Substitutions in a nanobody against a YcgL domain protein

The target is the YcgL domain-containing protein BN874_830011 from Gammaproteobacteria.

Target sequence: MQCAIYKSRRKQDTYLYLATKDDFSHIPDPLLKLIGEPVHVMDLDLSPERKLAREDVAEVLRNLRERGWHLQMPRQDDPLAIRH

Starting nanobody: EVQLVESGGGLVQPGGSLRLSCAASGFTLGSYLTYWVRQAPGKGLEWVSEIYGSGGYKKYPQSVRGRFTISRDNAKNTLYLQMNSLRPEDTAVYYCAKAPGDVPIIVLNDPSNVRGQGTLVTVSS

This is the structural model for those sequences.
């Protein structure tokens, strides 16, 4: 399954996957306002046998299939892993 | 030509420490997201750390958070992984790798990924 990936300009470390490149029509308006004007950063071909580092590929494919988009947000990372 | 060479693996006891190194050539560490993955015997690849090219932000999965620290020396173009409080389940071949850009969208099992040959870490008493 082909998808297009966009970086949020307003939310740090936040990425939007679209099932159809440049088709933002399925994104809720409050979400578009939250992430700002996203910038295209890459295209990706996903399948169930691929393994993403930070996301569950099955969940990504389900969201892309069912609603046309997936949002990758930073987890609440432990800030102590960065401090020293 | 892009190359990555890992070193620093070995045998350690549980609770011990190791520092892995990854010498990079053919690209500048500050321009790309770079990361460490590991493959335990009979298991798939598991992401264990990443560092952004710009800003130098670092991320870890919960399985290694607080124990592993990624770092880099841009002058030597070398990536490091400091591993503390090692456990038997950390036993794996460790690879460093370069993402296609400075974004955290990484397909771990893509055969076209640029990564090194790996360095074996064995944690056993």
């Amino acid at each position: 399954m082909q998808c297009a990936i966009y970086k949020s300009r307003r939310k740090q470390d936040t990425y939007l996957y679209l099932a159809t490149k440049d088709d933002f029509s399925h994104i809720p308006d409050p979400l578009l306002k939250l992430i700002g004007e996203p910038v295209h950063v890459m295209d990706l071909d996903l399948s169930p046998e691929r393994k993403l580092a930070r996301e569950d590929v099955a969940e990504v494919l389900r969201n892309l299939r069912e609603r046309g988009w997936h949002l990758q947000m930073p987890r609440q990372d432990d800030p102590l892993a960065i401090r020293h | 030509e892009v190359q990555l060479v890992e070193s620093g693996g070995g045998l350690v006891q549980p609770g011990g420490s190791l520092r892995l190194s990854c010498a990079a050539s053919g690209f500048t560490l500050g321009s790309y997201l770079t990361y460490w993955v590991r493959q335990a015997p009979g298991k798939g690849l598991e992401w264990v750390s990443e560092i952004y090219g710009s800003g130098g932000y670092k991320k870890y999965p919960q399985s290694v958070r607080g124990r592993f620290t990624i770092s880099r020396d841009n002058a030597k173009n070398t990536l490091y992984l400091q591993m503390n409080s090692l456990r038997p389940e950390d036993t794996a071949v460790y690879y460093c790798a370069k993402a296609p850009g400075d974004v955290p969208i990484i397909v771990l099992n893509d055969p076209s990924n640029v990564r090194g040959q790996g360095t074996l870490v064995t944690v056993s008493s």

Nothing here was measured; every structure and every change in binding is a model's prediction.

Suppose the binder takes Asn109Tyr (numbering runs sequentially along each chain), replacing a CDR3 residue that hydrogen-bonds to the backbone of target Glu49 and Lys51. What happens to binding?

Prediction: Binding decreases, and the complex has no reliable structure. A bulky ring probably cannot reproduce the amide's hydrogen bonds. The starting design remains the parent, the best design so far, which is replaced only when bettered.

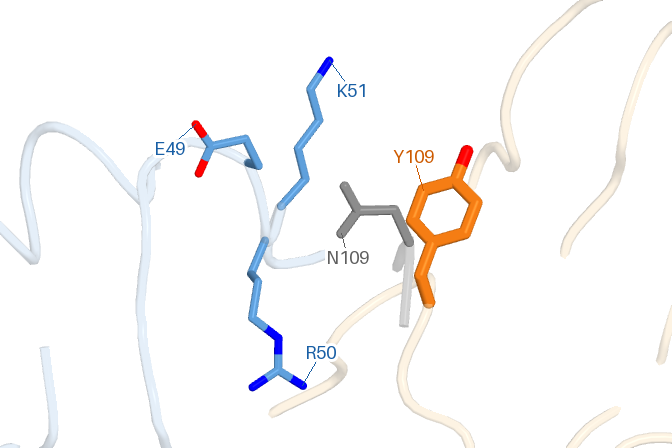
Asn109Tyr beside target Glu49, Arg50 and Lys51, with the old side chain gray, the new one orange and target residues blue. In every panel, a dashed line is a polar contact in that particular model; some don't hold up in repeat predictions, and the text doesn't count them.

Binder Lys59 in CDR2 forms a salt bridge with target Asp13, while Leu108 in CDR3 pairs backbones with target Lys51 and rests against it and Ala53. Would Lys59Thr + Leu108Gln bind any differently from the parent?

Prediction: Yes, more weakly, with no dependable placement on the target. Losing either the charge pair or the nonpolar packing could be responsible.

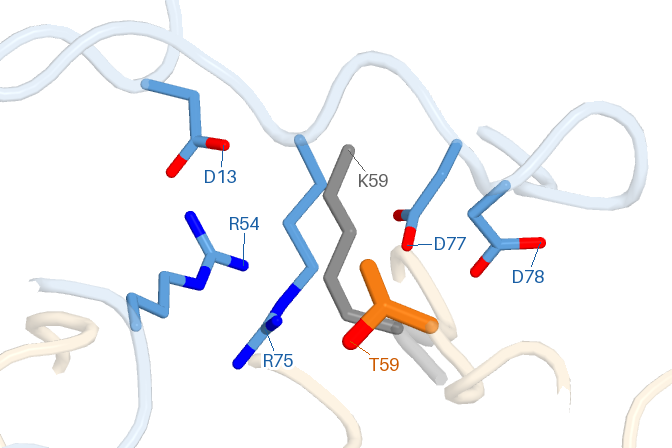
Lys59Thr with target Asp13, Arg54 and Asp78.

Binder Ile106 in CDR3 lies against target Ala53, their backbones hydrogen-bonded. Is binding preserved in the Ile106Asp design?

Prediction: No, it is reduced, and the binding geometry is uncertain. A carboxylate likely pays to shed water beside an alanine that offers no compensating charge.

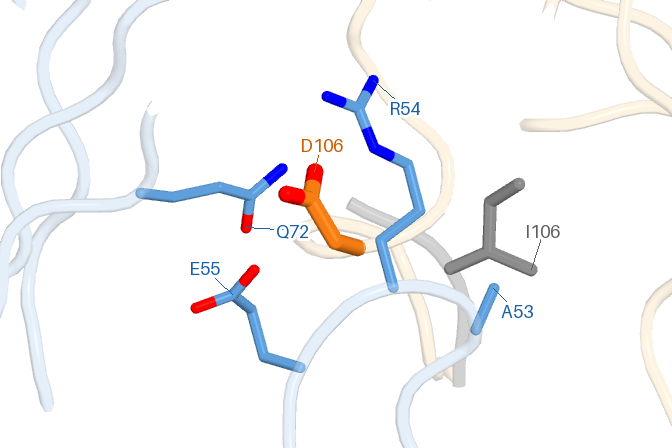
Ile106Asp, laid onto the parent's pose, with target Ala53, Arg54, Glu55 and Gln72.

Suppose Ile106Trp instead puts a large aromatic group at that contact with target Ala53. What happens to binding?

Prediction: It decreases, and no convincing complex forms. Hydrophobicity alone seems insufficient, and the indole may be too big for the backbones to pair.

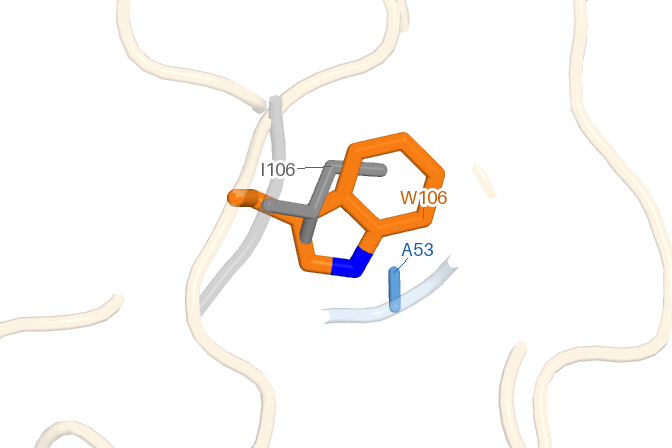
Ile106Trp beside target Ala53.

Binder Tyr52 in CDR2 hydrogen-bonds to target Asp13 and Arg54, and Val107 in CDR3 touches target Leu44 and Arg50. Would Tyr52Gly + Val107Leu bind differently from the parent?

Prediction: Yes, more weakly, with its contacts unresolved. Glycine removes a hydrogen-bonding side chain and leucine adds bulk, but this design cannot separate their effects.

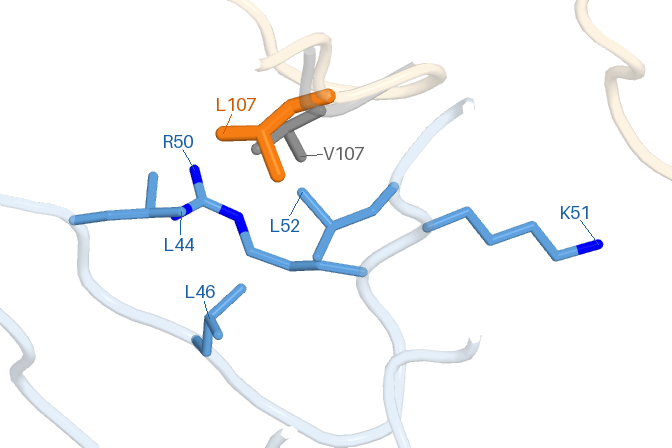
Val107Leu with target Leu44, Leu46, Arg50 and Leu52.

Binder Asn113 in CDR3 has no lasting contact with the target. Is binding preserved with Asn113Leu?

Prediction: It is preserved and improved, and this design becomes the parent. Leu113 makes no lasting contact either, though binder Asn109 now leans on target Lys51. The contacts do not really explain the gain; an effect on the loop's shape is one possibility.

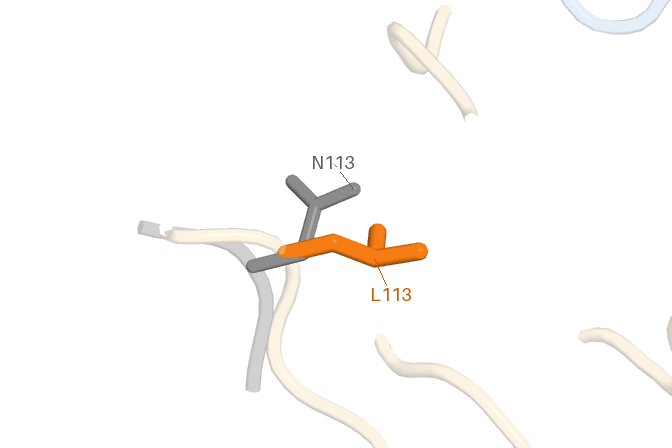
Asn113Leu, with no target residue near enough to draw.

In CDR3, binder Ile105 nestles among target Ile5, Tyr15 and Met42, and binder Asp110 forms a salt bridge with target Arg50. What happens to binding with Ile105Val + Asp110Trp?

Prediction: It falls sharply, leaving no trustworthy pose. Valine may underfill the hydrophobic patch, and tryptophan cannot keep the salt bridge. Either or both could account for the loss.

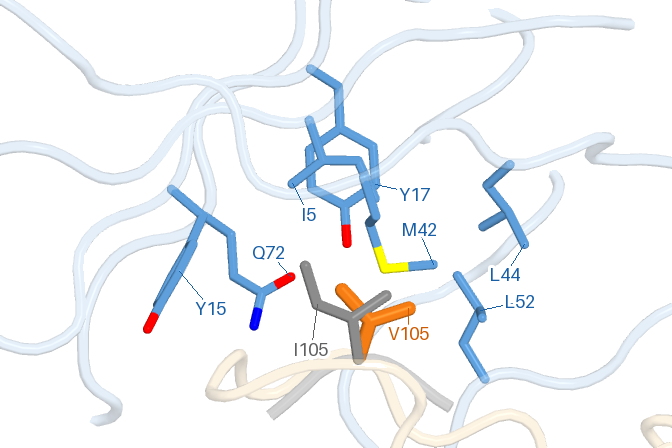
Ile105Val among target Ile5, Tyr15, Tyr17 and Met42.

In the parent, binder Val107 sits against target Arg50. Would Val107Gln bind any differently?

Prediction: Yes, far more weakly, and the binder cannot be placed with confidence. Several target leucines lie nearby, so a longer, polar side chain probably suits neither the space nor its chemistry.

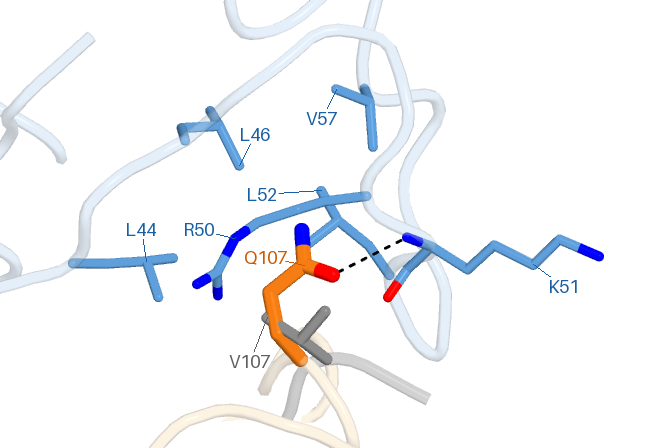
Val107Gln with target Leu44, Leu46, Arg50, Leu52 and Val57.

Binder Lys59 now forms salt bridges with target Asp13 and Asp78. Binder Asn109 bonds to the backbone of target Glu49 and Lys51 and touches Arg50 and Lys51. Is binding preserved with Lys59Asp + Asn109Gln?

Prediction: No, it is reduced. Gln109 keeps the asparagine's contacts. Asp59 pairs with target Arg54 and bonds to the backbone of Arg75 and Gln76, but sits near the like charge of target Asp13. Elsewhere, binder Asp110 loses its salt bridge, and binder Val103 and Ile106 lose packing. Repulsion and these losses may outweigh the new bonds, though neither substitution is isolated.

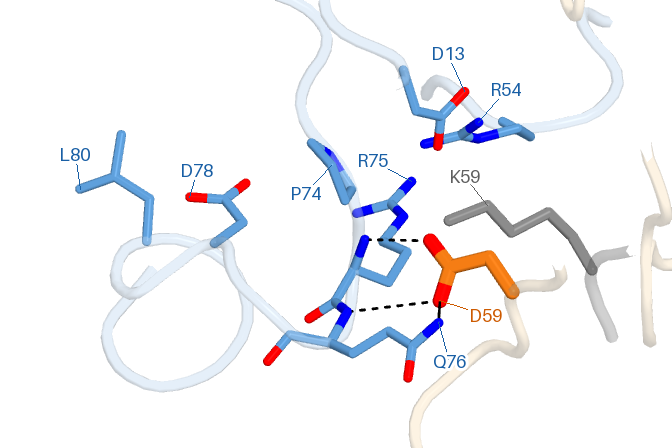
Lys59Asp with target Asp13, Arg54, Arg75, Gln76 and Asp78.

Suppose Lys59Tyr + Ala99Gly replaces that same salt-bridging lysine, along with a CDR3 alanine that has no regular target contact. What happens to binding?

Prediction: Binding increases, and both substitutions join the parent. Tyr59 lies against target Arg54, Pro74 and Arg75 and hydrogen-bonds to the Arg75 backbone, while binder Tyr57 and Tyr60 reach target Arg83 and Leu80. This packing may repay the lost salt bridges. Gly99 stays off the target but could contribute through loop shape, so the credit cannot be divided.

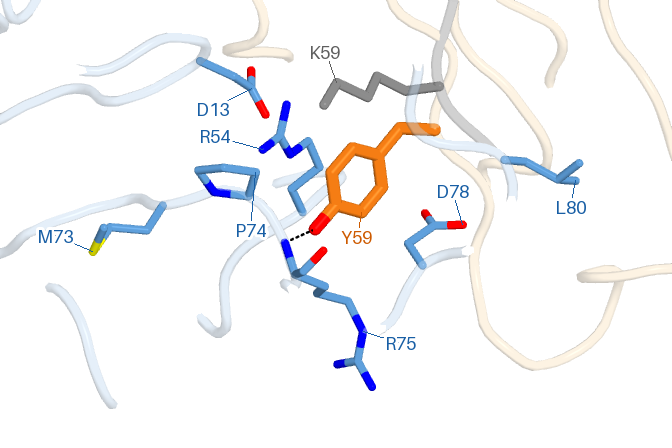
Lys59Tyr with target Asp13, Arg54, Pro74, Arg75 and Asp78.

Binder Lys58 in CDR2 touches target Ile82, and binder Leu108 retains its backbone pairing with target Lys51 and its packing against Lys51 and Ala53. Would Lys58Val + Leu108Glu bind differently from the parent?

Prediction: Yes, much more weakly, with no clear bound arrangement. Leucine's nonpolar surface may matter more than a possible charge pair with target Lys51. The earlier design containing Leu108Gln agrees, but both carry a second substitution.

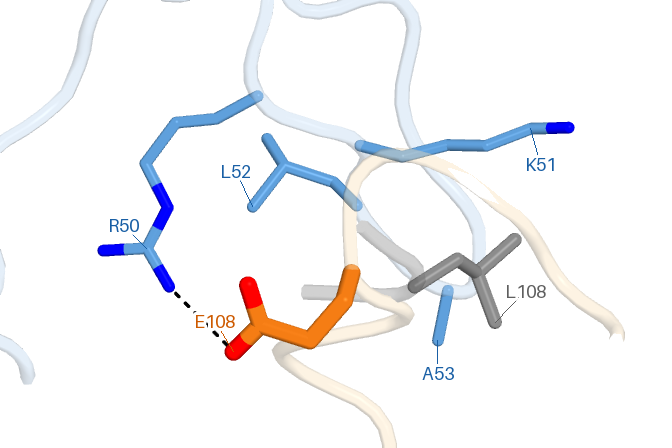
Leu108Glu beside target Arg50, Lys51, Leu52 and Ala53.

Binder Ile106 still meets target Ala53 through both packing and a backbone bond. Is binding preserved with Ile106Met?

Prediction: No, it is reduced. The backbone bond survives, but the packing against Ala53 goes, although binder Leu108 picks up target Leu52. Taken with aspartate and tryptophan, methionine suggests that this site prefers isoleucine's compact, branched, nonpolar shape.

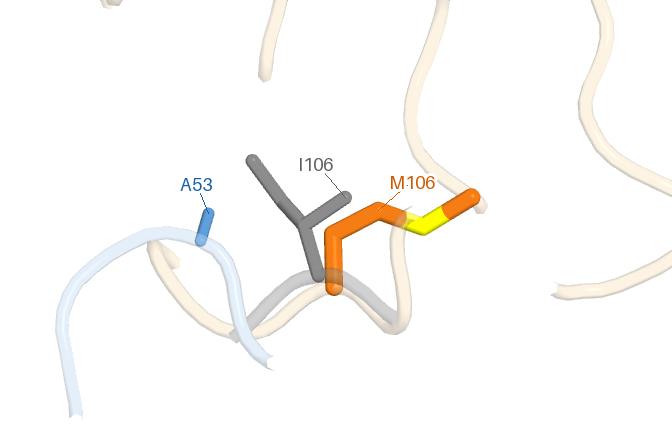
Ile106Met beside target Ala53.

Binder Pro104 in CDR3 rests on target Tyr15, and its backbone hydrogen-bonds to target Gln72. What happens to binding if Pro104Leu is introduced?

Prediction: It drops steeply, and no well-defined complex emerges. Proline restricts the backbone and probably holds this stretch of loop in its binding shape, which leucine would not do.

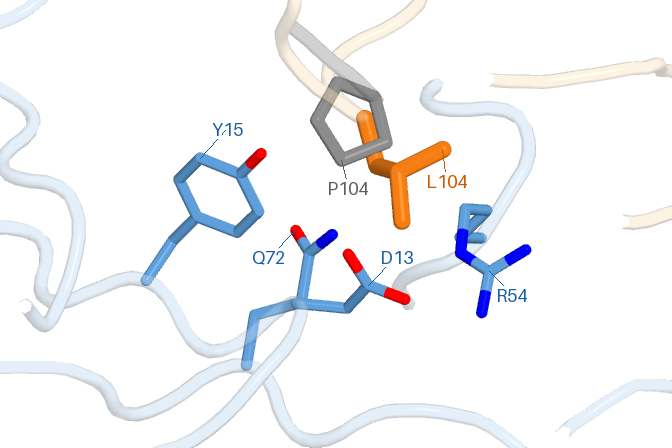
Pro104Leu with target Asp13, Tyr15, Arg54 and Gln72.

Binder Val107 contacts target Leu44 and Arg50 in the current parent. Would Val107Leu on its own bind any differently?

Prediction: Yes, far more weakly. Leucine keeps both contacts and adds target Leu52, but binder framework residue Leu45 loses its backbone hydrogen bond to target Lys51. The larger side chain may wedge the surfaces out of alignment, so an added contact need not mean a better fit.

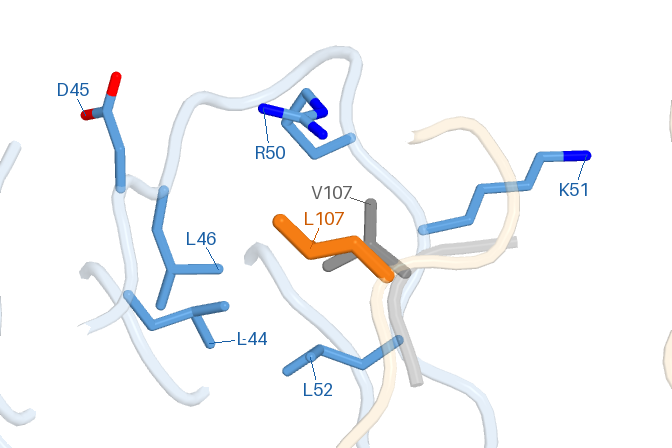
Val107Leu with target Leu44, Arg50, Lys51 and Leu52.

Binder Asp102 in CDR3 has no persistent partner on the target. Is binding preserved with Asp102Tyr?

Prediction: No, it is greatly reduced. Tyr102 only grazes target Tyr15, and binder Tyr59 loses contact with target Arg54. These changes hardly explain so large a loss; the aspartate may help shape the loop.

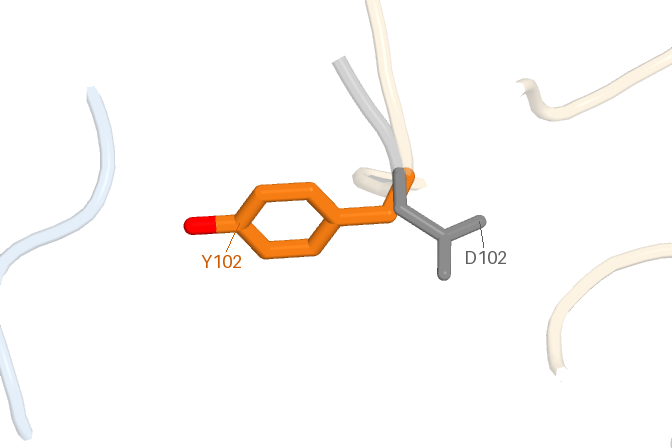
Asp102Tyr, with no target residue within drawing distance.

In CDR2, binder Tyr57 hydrogen-bonds to target Gln12 and touches Arg83, while binder Tyr59 covers target Arg54, Pro74 and Arg75 and bonds to the Arg75 backbone. What happens to binding with Tyr57Arg + Tyr59Arg?

Prediction: It stays about the same, and the parent is kept. Arg57 lies against target Gln12. Arg59 forms a salt bridge with target Asp13 but approaches the positive charge of target Arg54, so gains and losses plausibly cancel.

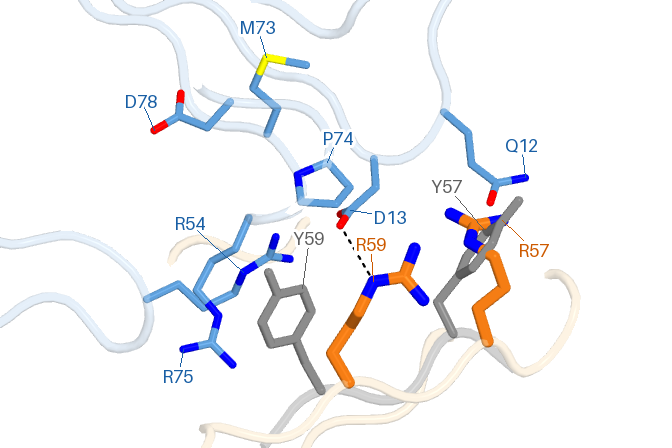
Tyr57Arg + Tyr59Arg with target Gln12, Asp13, Arg54 and Pro74.

Binder Gly56 in CDR2 just brushes target Ile82, and Val103 in CDR3 sits against target Tyr15 and Val41. Would Gly56Glu + Val103Thr bind differently from the parent?

Prediction: Yes, more weakly. Glu56 scarcely reaches target Gln12, and Thr103 keeps the valine's partners. Binder Tyr52 and Tyr57 gain contacts, while binder Leu45 and Tyr60 lose their hold on target Lys51 and Leu80. A hydroxyl on a nonpolar patch may be costly, as may replacing a flexible glycine.

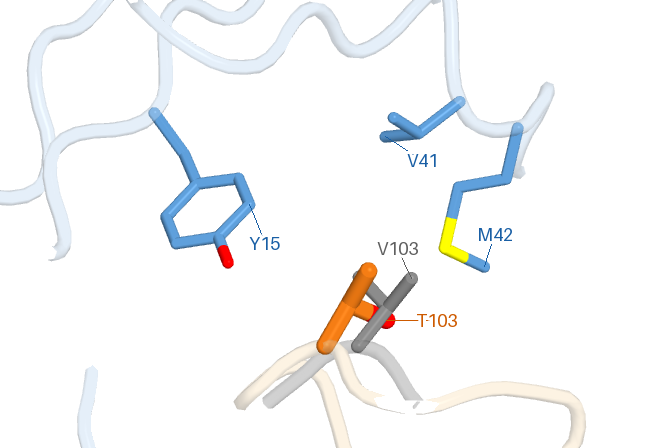
Val103Thr with target Tyr15, Val41 and Met42.

Binder Glu50 in CDR2 forms a salt bridge with target Arg54. Is binding preserved with Glu50Asp?

Prediction: It is preserved and greatly improved, making this design the parent. Asp50 keeps the salt bridge, binder Tyr52 gains a hydrogen bond to target Tyr15, and binder Leu108 reaches target Leu52. The same charge on a side chain one methylene shorter probably lets the surrounding surfaces settle together better.

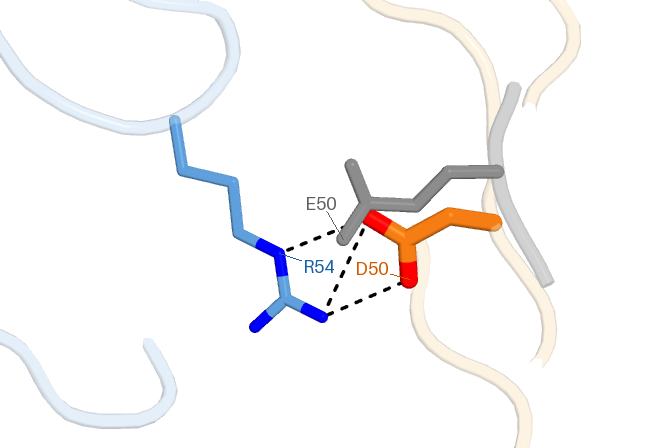
Glu50Asp beside target Arg54.

Binder Tyr59 now lies against target Asp13, Arg54 and Pro74. What happens to binding with Tyr59Gln?

Prediction: It is essentially unchanged, and the parent keeps its tyrosine. Gln59 touches only target Arg54, which suggests that the ring's wider contacts are dispensable in this parent.

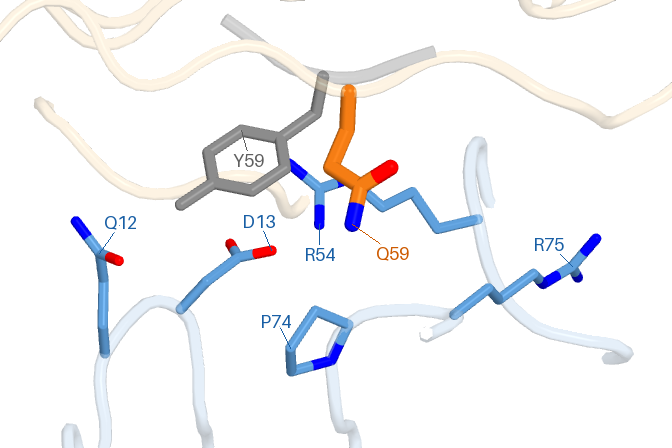
Tyr59Gln with target Asp13, Arg54 and Pro74.

The best design overall carries Glu50Asp + Lys59Tyr + Ala99Gly + Asn113Leu. It is predicted to bind far better than the starting nanobody, and its interface is modelled with confidence.

Final sequence: EVQLVESGGGLVQPGGSLRLSCAASGFTLGSYLTYWVRQAPGKGLEWVSDIYGSGGYKYYPQSVRGRFTISRDNAKNTLYLQMNSLRPEDTAVYYCAKGPGDVPIIVLNDPSLVRGQGTLVTVSS

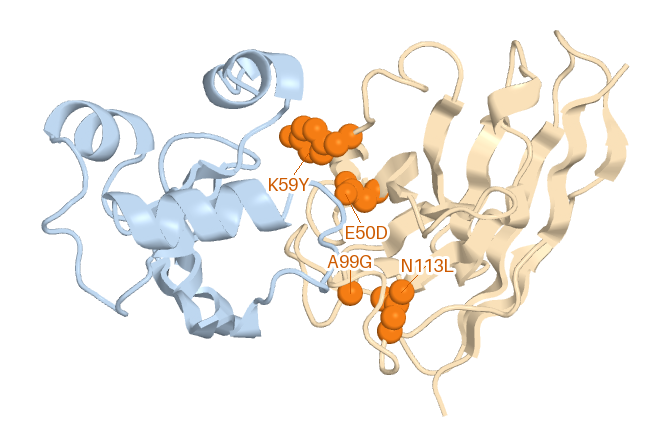
The whole final complex, with the target pale blue, the binder pale orange and the side chains that differ from the start as orange spheres.

Against this target, the predictions favor a closely fitted, nonpolar CDR3 stretch. Binder Val103, Pro104 and Ile105 cover the patch around target Tyr15. Binder Ile106 and Leu108 pair backbones with target Ala53 and Lys51, with the small Val107 between them. An amide at binder position 109 bonds to the target backbone, and an acid at 110 meets target Arg50. The evidence is clearest for Pro104, Ile106, Val107 and Asn109, each changed on its own.

In CDR2, they favor a short acid at position 50 facing target Arg54, with Tyr52 hydrogen-bonding nearby and framework Leu45 and Trp47 adding contacts. Binder position 59, between opposite target charges, is more tolerant: tyrosine and glutamine do about equally well. Away from direct contact, the favored binder has Leu113, Asp102 and Gly99, the last tested only alongside Tyr59.

The predictions argue against extra bulk or polarity at binder positions 106 and 107, replacing the proline at 104, and tyrosine at 102 or 109. Less certainly, they also disfavor polar residues at 103 or 108 and an acid at 59 beside target Asp13.